# Shaping an antibody interface against an ATP-binding protein

This site on an ATP-binding protein mixes small nonpolar residues with charged aspartates and arginines. An antibody must cover the greasy surface while leaving each charge either a partner or access to water.

The target sequence is: MEHTPAVVRDGRETRERTAPDPPPPLVLNYPAGDVVVISGLPGSGKSTLIRRAVPDGVGRIDSQTVRDRWDAGVAGRLLPYAAYRPLVRVAHYLGLLRALRTGRSLVVHDCGVLPWVRGWIAWSVRRGGRGMHLVVLDVPPGTALDGQAARGRTVSRYAFARHRRAVGRLLAAAADGRTRFPVTVLDRGAADRVRAVRFE

The starting antibody Fv is: VH: QVQLVQSGAEVKKPGSSVKVSCKASGYTFTKHALSWVRQAPGQGLEYLGYIQPNIGYTNYNDKFKGRVTITADKSTSTAYMELSSLRSEDTAVYYCARNNIPTPRNPFAVWGQGTMVTVSS VL: DVVMTQSPLSLPVTLGQPASISCRSSQSLEYSFGLNYLYWFQQRPGQSPRRLIYKASKRDSGVPDRFSGSGSGTDFTLKISRVEAEDVGVYYCMQSYQSPLTFGQGTKLEIK

Backbone model:
């Protein structure tokens, strides 16, 4: 029989010996073949969550990845982004369309402004007998702006205001129960604890 | 009918702990967050924290972090709040309340009846 | 933490007369234009709190038309157009813009 005595120097440390175990990591589970759209303000941590939690066998659709490829290529070296932005958008939506047609599980990084894109995804997956799920990162605008600054990327005030309005409408719809597909709303703390997005 | 029914009043000694239950009915338990709020006699309302039963996430007011633990049992649709290291100033009515989504947005739409916890020597 | 300040803290009112309660936050509660995370609660004597107003201006189901909420940003108002005897109690504003959720001190409404 072994006992490990608790030796504490001050009464404050004695109270901390009974601190609860750290909370378990969060796991988001979805049916195999379903599509998860992750929405939120620029700088809210969407890309970080996807990199950390989405397994390699799941398709990842992110317009920033497409933009980074074009920025590093010949177009980005010779032209300002505004000059090739339409091509980035076309490439992104063609990639999304192609990925949707495969029937594989997908995580879509939604830049948050175009409800018709979510409608197209929802319509496409329903035709294939699949489900669509929405994850919204509910982070205060000030926190999202700090996240952008920390990453060294900023969107214009006009673009951020557009995202703010679009995410605000989505959060209001979720709060009122007016969404037609399942919605998970995560605050910053919950999002940071998500360790896996599984499809089974 | 959405209902939140809490456990009965408790009398506790300083240094002990209390665990208050809140049984939910009339809705899908996992689609809504449950929050805890307290009110000392003659005082205002004070937020303790919440749980998202669907993913098991909890968030606590830093004032009570380390002393408060919020849990949920999905099979019984029951949430629990445990407050440890009780002091006389923890004497209050403890309420559970439902948010209309899994986070603190649209909060406290439905309230339990309250549970009086008295801490005395 | 966001500090919520109510005024007045005590509000004696004659039956049938209007009442107005002010709530000020230490920072803006506006997420986007027209969306403010501010809420009003009523607590009648001996009862649990009841939500009256959500998102600054929307009445909950079953709340009489005499209750209205207004304001944006940092300044918000709850109005009762004609006070009835059942309106006696304490009224709280609260914000859900950021954690922790915080309440105002309360305004005790009494009949003169």
């Amino acid at each position: 029989m072994e006992h490990t005595p608790a030796v504490v120097r001050d009464g404050r440390e004695t109270r901390e010996r009974t601190a609860p175990d750290p909370p378990p990591p969060l796991v988001l589970n979805y049916p195999a073949g379903d599509v998860v759209v992750i929405s939120g303000l620029p700088g809210s941590g969407k890309s970080t969550l996807i990199r950390r939690a989405v397994p390699d066998g799941v398709g990842r659709i992110d317009s920033q990845t497409v933009r980074d490829r074009w920025d590093a290529g010949v177009a980005g070296r010779l032209l300002p982004y505004a000059a090739y932005r339409p091509l980035v958008r076309v490439a992104h939506y063609l990639g999304l369309l192609r990925a949707l047609r495969t029937g594989r599980s997908l995580v879509v990084h939604d830049c948050g402004v175009l409800p018709w894109v979510r409608g197209w995804i929802a319509w496409s997956v329903r035709r294939g007998g699949r489900g669509m799920h929405l994850v919204v990162l509910d982070v205060p605008p000030g926190t999202a702006l700090d996240g952008q600054a920390a990453r060294g990327r900023t969107v214009s005030r006009y673009a951020f205001a557009r995202h703010r309005r679009a995410v605000g409408r989505l959060l209001a719809a979720a709060a009122d129960g007016r969404t037609r597909f399942p919605v998970t709303v995560l605050d910053r703390g919950a999002a940071d604890r998500v360790r896996a997005v599984r499809f089974e | 009918q959405v209902q939140l029914v809490q456990s009965g009043a408790e009398v506790k000694k300083p240094g002990s702990s209390v665990k208050v239950s809140c049984k939910a009915s009339g809705y899908t338990f996992t689609k809504h967050a449950l929050s805890w709020v307290r009110q000392a006699p003659g005082q205002g309302l004070e937020y303790l924290g919440y749980i998202q039963p669907n993913i098991g996430y909890t968030n606590y007011n830093d004032k009570f972090k380390g002393r408060v633990t919020i849990t949920a049992d999905k099979s019984t649709s029951t949430a629990y709040m445990e407050l440890s290291s009780l002091r006389s100033e923890d004497t209050a009515v403890y309420y559970c309340a439902r948010n209309n989504i899994p986070t603190p947005r649209n909060p406290f739409a439905v309230w339990g009846q309250g549970t009086m916890v008295t801490v005395s020597s | 933490d966001v500090v919520m300040t109510q005024s007045p803290l005590s509000l004696p009112v004659t039956l049938g007369q209007p009442a107005s309660i002010s709530c000020r936050s230490s920072q803006s509660l506006e997420y986007s234009f027209g969306l403010n995370y501010l809420y009003w609660f009523q607590q009648r004597p001996g009862q649990s709190p009841r939500r009256l107003i959500y998102k600054a201006s929307k009445r909950d189901s079953g709340v009489p038309d005499r209750f209205s909420g207004s304001g944006s940003g940092t300044d918000f108002t709850l109005k009762i157009s004609r006070v009835e005897a059942e309106d006696v109690g304490v009224y709280y504003c609260m914000q859900s813009y950021q954690s922790p959720l915080t309440f105002g001190q309360g305004t005790k409404l009494e009949i003169k």

Residues are numbered sequentially along each chain, not by an antibody scheme. Every structure and outcome here is a computed estimate, plausible perhaps, but never measured. Each design is built from and compared with the baseline, the best design up to that point.

## Heavy CDR2 and light CDR1

The first design changes heavy threonine 58 to alanine and light phenylalanine 33 to proline. The threonine grazes target Arg193, while the phenylalanine has no consistent partner. The modelled interface improves greatly, and both mutations enter the baseline.

The antibody shifts, bringing light Pro33 against target Arg165 and light Tyr31 against target Arg164, while heavy Ala58 still only grazes target Arg193. Proline restricts the backbone and may hold its loop in a useful shape, although neither mutation is tested alone.

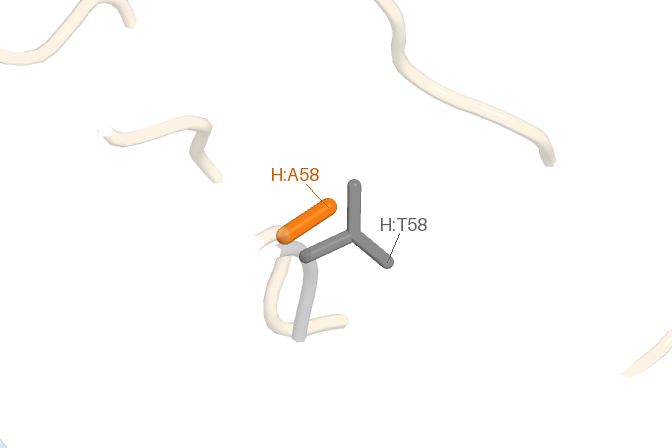
Heavy threonine 58 to alanine, with no target residue near enough to draw; close-ups show old side chains in gray, new ones in orange and target residues in blue. The close-ups each come from a single predicted structure, whose polar contacts are dashed; the text follows the consensus of the predictions, so the two can differ.

Next come heavy tyrosine 57 to aspartate and light glutamate 30 to leucine. The tyrosine rests on target Leu26, Asp187, Gly189, Ala190 and Arg193, hydrogen bonding to Asp187 and the Ala190 backbone. The glutamate's backbone hydrogen bonds to target Arg164.

The pair is predicted to be severely damaging and is discarded. The antibody can no longer be placed reliably. Trading a broad ring for a negative charge near target Asp187 is a plausible cause, but the light mutation may contribute.

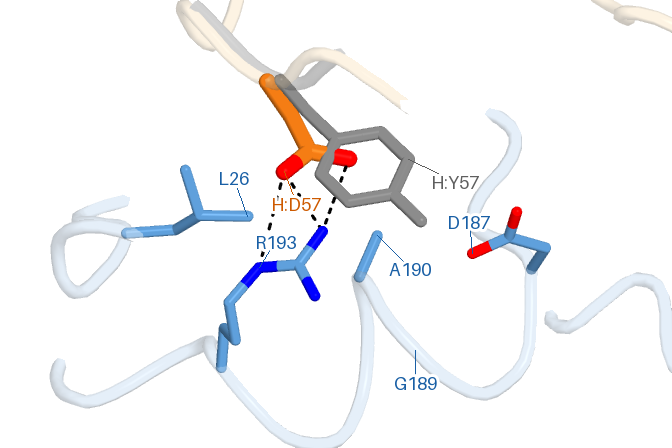
Heavy tyrosine 57 to aspartate, with target Leu26, Asp187, Gly189, Ala190 and Arg193.

## Heavy CDR3 and CDR2

Mutating heavy arginine 105 to asparagine replaces a residue that lies against target Asp138 and forms a salt bridge with it. The modelled interface deteriorates, so the baseline stands. The asparagine merely brushes target Ala175, and heavy Tyr57 loses its packing against target Asp187, though light Tyr97 gains target Pro140. A short, neutral amide probably cannot replace arginine's reach and charge.

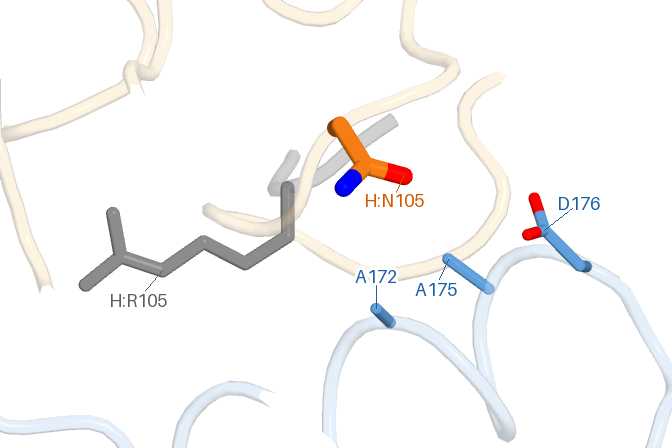
Heavy arginine 105 to asparagine, with the old binder laid onto the new pose beside target Ala172, Ala175 and Asp176.

Heavy tyrosine 57 to leucine, made alone, swaps the ring spanning target Leu26, Asp187 and their neighbours for a branched hydrocarbon. This is predicted to be highly damaging, and tyrosine stays. No trustworthy pose emerges, but the result suggests that nonpolar character is insufficient: leucine has neither the flat face nor the hydrogen-bonding hydroxyl.

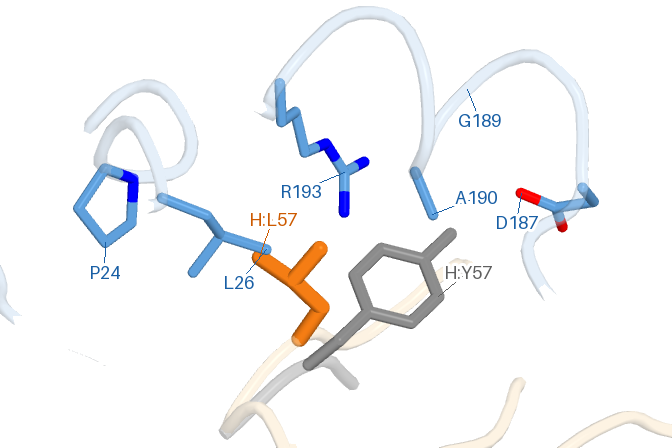
Heavy tyrosine 57 to leucine, among target Pro24, Leu26, Asp187, Gly189, Ala190 and Arg193.

Another design takes heavy threonine 103 to serine and heavy asparagine 106 to glycine. In the baseline, the threonine sits against target Val185 and the asparagine skims target Ala175 and Asp176. The modelled interface deteriorates sharply, and neither mutation is kept. With the pose uncertain, new contacts cannot be read. Losing threonine's methyl group may weaken packing, glycine may loosen the loop, or both.

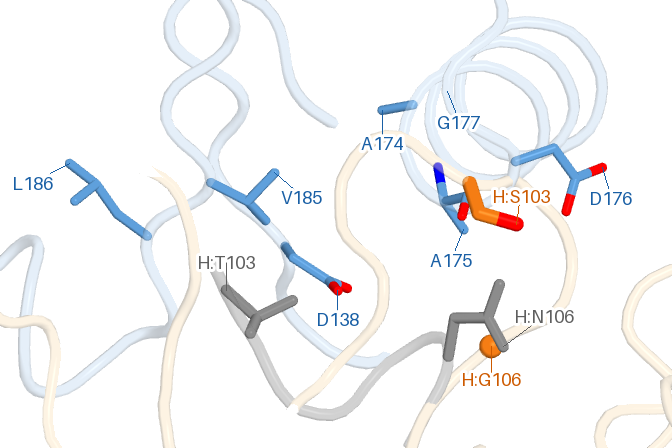
Heavy threonine 103 to serine and asparagine 106 to glycine, laid onto the earlier pose near target Ala175, Asp176 and Val185.

## Light CDR3 and the light framework

Light tyrosine 97 to histidine alters a ring that leans on target Pro141. The mutation is predicted to be tolerated, with no real gain, and is not adopted. Histidine makes only glancing contact with target Pro140 and Pro141, suggesting that close packing here matters little.

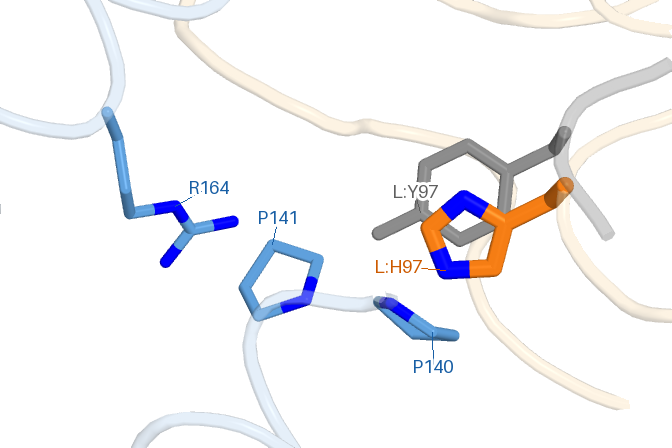
Light tyrosine 97 to histidine, beside target Pro140, Pro141 and Arg164.

Light tyrosine 54 to tryptophan enlarges a framework residue that has no lasting target contact. The change is predicted to be damaging and is dropped. Tryptophan reaches target Ala175 and Asp176, and heavy Ile55 meets target Leu28, but light Tyr31 and Ser32 lose their packing against target Arg164 and Arg165, respectively. The larger ring may win its contacts at the expense of light CDR1.

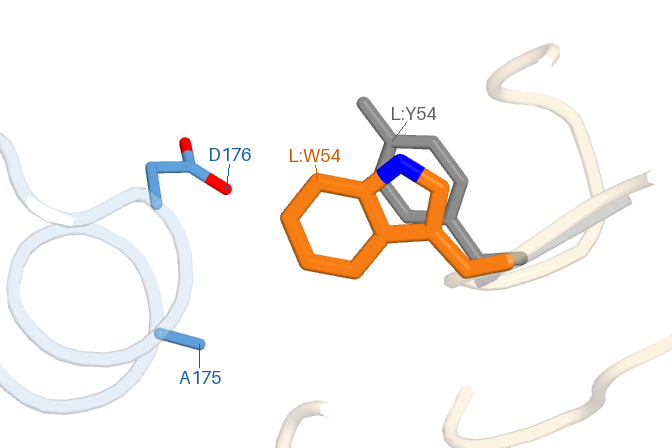
Light tyrosine 54 to tryptophan, with target Ala175 and Asp176.

## Around the tyrosines of heavy CDR2 and light CDR1

Heavy tyrosine 57 to glutamate puts a flexible acid where the ring covers target Leu26 and hydrogen bonds to target Asp187. The modelled interface deteriorates drastically, leaving the baseline unchanged. Again there is no dependable pose. Charge repulsion may play a part, but since neutral leucine also fares badly, loss of the ring and its hydroxyl is the likelier common cause.

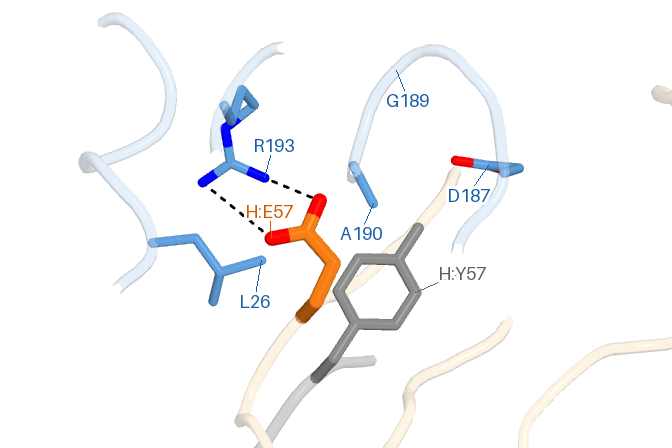
Heavy tyrosine 57 to glutamate, facing target Leu26, Asp187, Gly189, Ala190 and Arg193.

The next design returns heavy alanine 58 to threonine and changes light tyrosine 31 to phenylalanine. The alanine just reaches target Arg193. The tyrosine lies across target Pro141, Arg164, Val167, Gly168 and Leu171, with a hydrogen bond from its backbone to Arg164.

Together they are predicted to be very damaging and are set aside. Phenylalanine keeps most contacts, trading packing against target Arg164 for Leu41, and threonine still only grazes target Arg193. Elsewhere, heavy Tyr57 loses its hydrogen bond to target Asp187. That loss could matter, but the blame cannot be divided between the mutations.

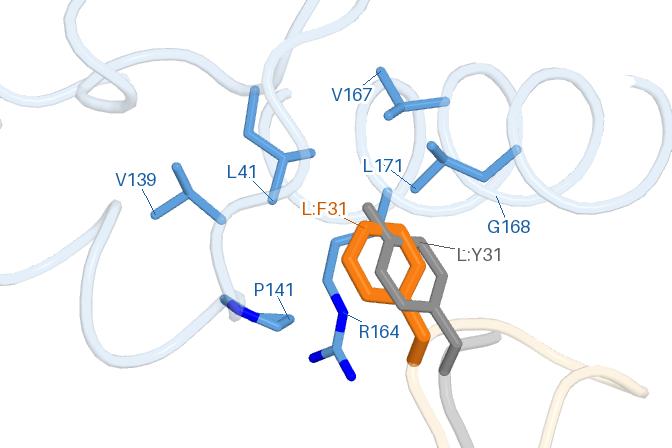
Light tyrosine 31 to phenylalanine, with target Leu41, Pro141, Arg164, Val167, Gly168 and Leu171.

## In and beside the CDR2 loops

Light lysine 55 to arginine changes the positive partner in a salt bridge with target Asp176. This is predicted to be advantageous, and it joins the baseline. The bridge persists, so the contacts alone do not explain the gain. Arginine's broad guanidinium group may meet the carboxylate with better geometry.

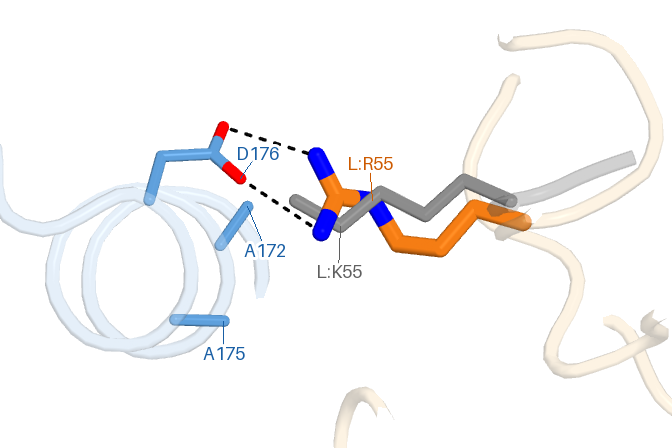
Light lysine 55 to arginine, near target Ala172, Ala175 and Asp176.

Heavy glycine 56 to aspartate adds a charge at a position in faint contact with target Leu26. The modelled interface holds about level, and glycine is retained. The aspartate only skirts target Leu26 and Arg193, probably too peripheral to matter. Elsewhere, light Arg55 comes near the like charge of target Arg178.

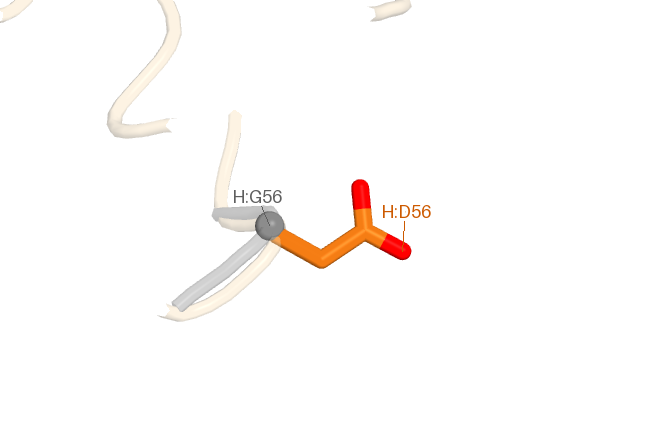
Heavy glycine 56 to aspartate, with no target residue close enough to show.

Light tyrosine 54 to serine removes a ring that now brushes target Asp176. It is predicted to be tolerated, without displacing the baseline. Serine finds no regular partner, while light Lys58 gains a salt bridge to target Asp176. Given the tryptophan result, this position seems to accept shrinking more readily than growth.

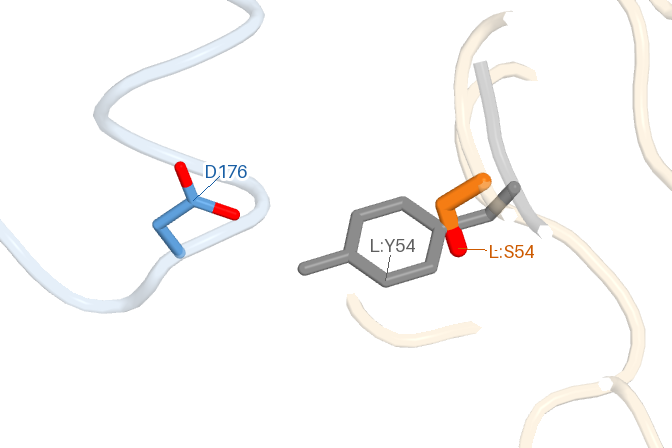
Light tyrosine 54 to serine, beside target Asp176.

## Along heavy CDR3

Heavy proline 102 to asparagine is paired with heavy asparagine 106 to tyrosine. The proline has no stable contact, while in this baseline heavy Asn106 rests on target Ala175 and hydrogen bonds to its backbone. The modelled interface improves, and both mutations are carried forward.

Heavy Tyr106 covers target Leu171, Ala172 and Ala175, and heavy Asn102 lightly touches target Val183 and Val185. Heavy Asn100 now hydrogen bonds to the target Ala175 backbone, and light Tyr54 to target Asp176, although a few contacts lapse, including light Glu30's bond to target Arg164. An aromatic ring plausibly suits this nonpolar helix face, but removing proline may also help by reshaping the loop.

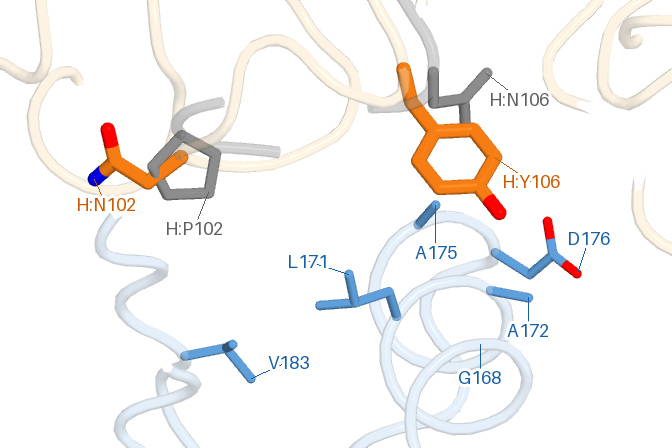
Heavy asparagine 106 to tyrosine and proline 102 to asparagine, with target Leu171, Ala172, Ala175 and Val183.

Heavy arginine 105 to glycine removes the side chain paired with target Asp138. The mutation is predicted to be strongly damaging, so arginine remains. Glycine holds no contact and the antibody shifts. Some earlier contacts return, but heavy Tyr57 loses packing against target Asp187, heavy Tyr106 leaves target Ala172, and light Tyr54 loses its hydrogen bond. Together with the asparagine result, this suggests that the salt bridge helps position the wider interface.

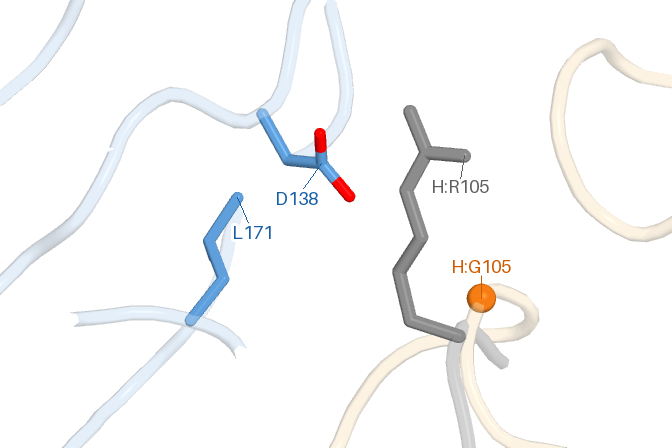
Heavy arginine 105 to glycine, with target Asp138 and Leu171.

## The whole interface

The best design carries heavy Ala58, Asn102 and Tyr106 with light Pro33 and Arg55. Its interface is confidently modelled and greatly improved over the start.

Its sequence is: VH: QVQLVQSGAEVKKPGSSVKVSCKASGYTFTKHALSWVRQAPGQGLEYLGYIQPNIGYANYNDKFKGRVTITADKSTSTAYMELSSLRSEDTAVYYCARNNINTPRYPFAVWGQGTMVTVSS VL: DVVMTQSPLSLPVTLGQPASISCRSSQSLEYSPGLNYLYWFQQRPGQSPRRLIYRASKRDSGVPDRFSGSGSGTDFTLKISRVEAEDVGVYYCMQSYQSPLTFGQGTKLEIK

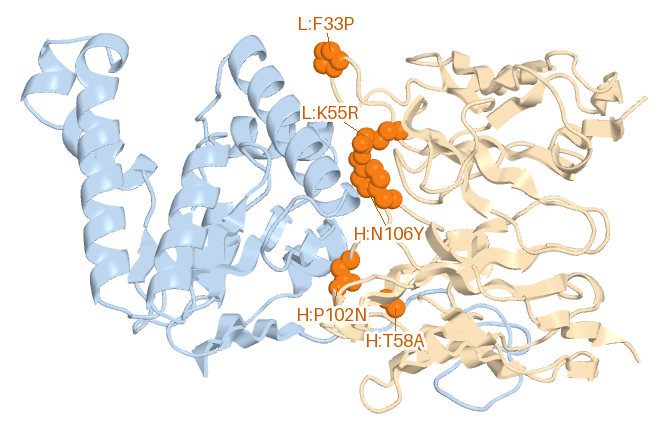
The final complex, with the target in pale blue, the binder in pale orange and side chains that differ from the start as orange spheres.

The predictions favor a tyrosine at heavy 57 to cover target Leu26 and bond to target Asp187, an arginine at heavy 105 for target Asp138, and arginine over lysine at light 55 for target Asp176. On evidence from paired mutations only, they also favor heavy Tyr106 and light Tyr31 and Pro33 along the target helix from Arg164 to Ala175, heavy Thr103 against target Val185, and the accompanying heavy Ala58 and Asn102.

Light 97 and heavy 56 appear more forgiving. The predictions argue against acidic or aliphatic replacements at heavy 57, short neutral residues at heavy 105, and extra bulk at light 54.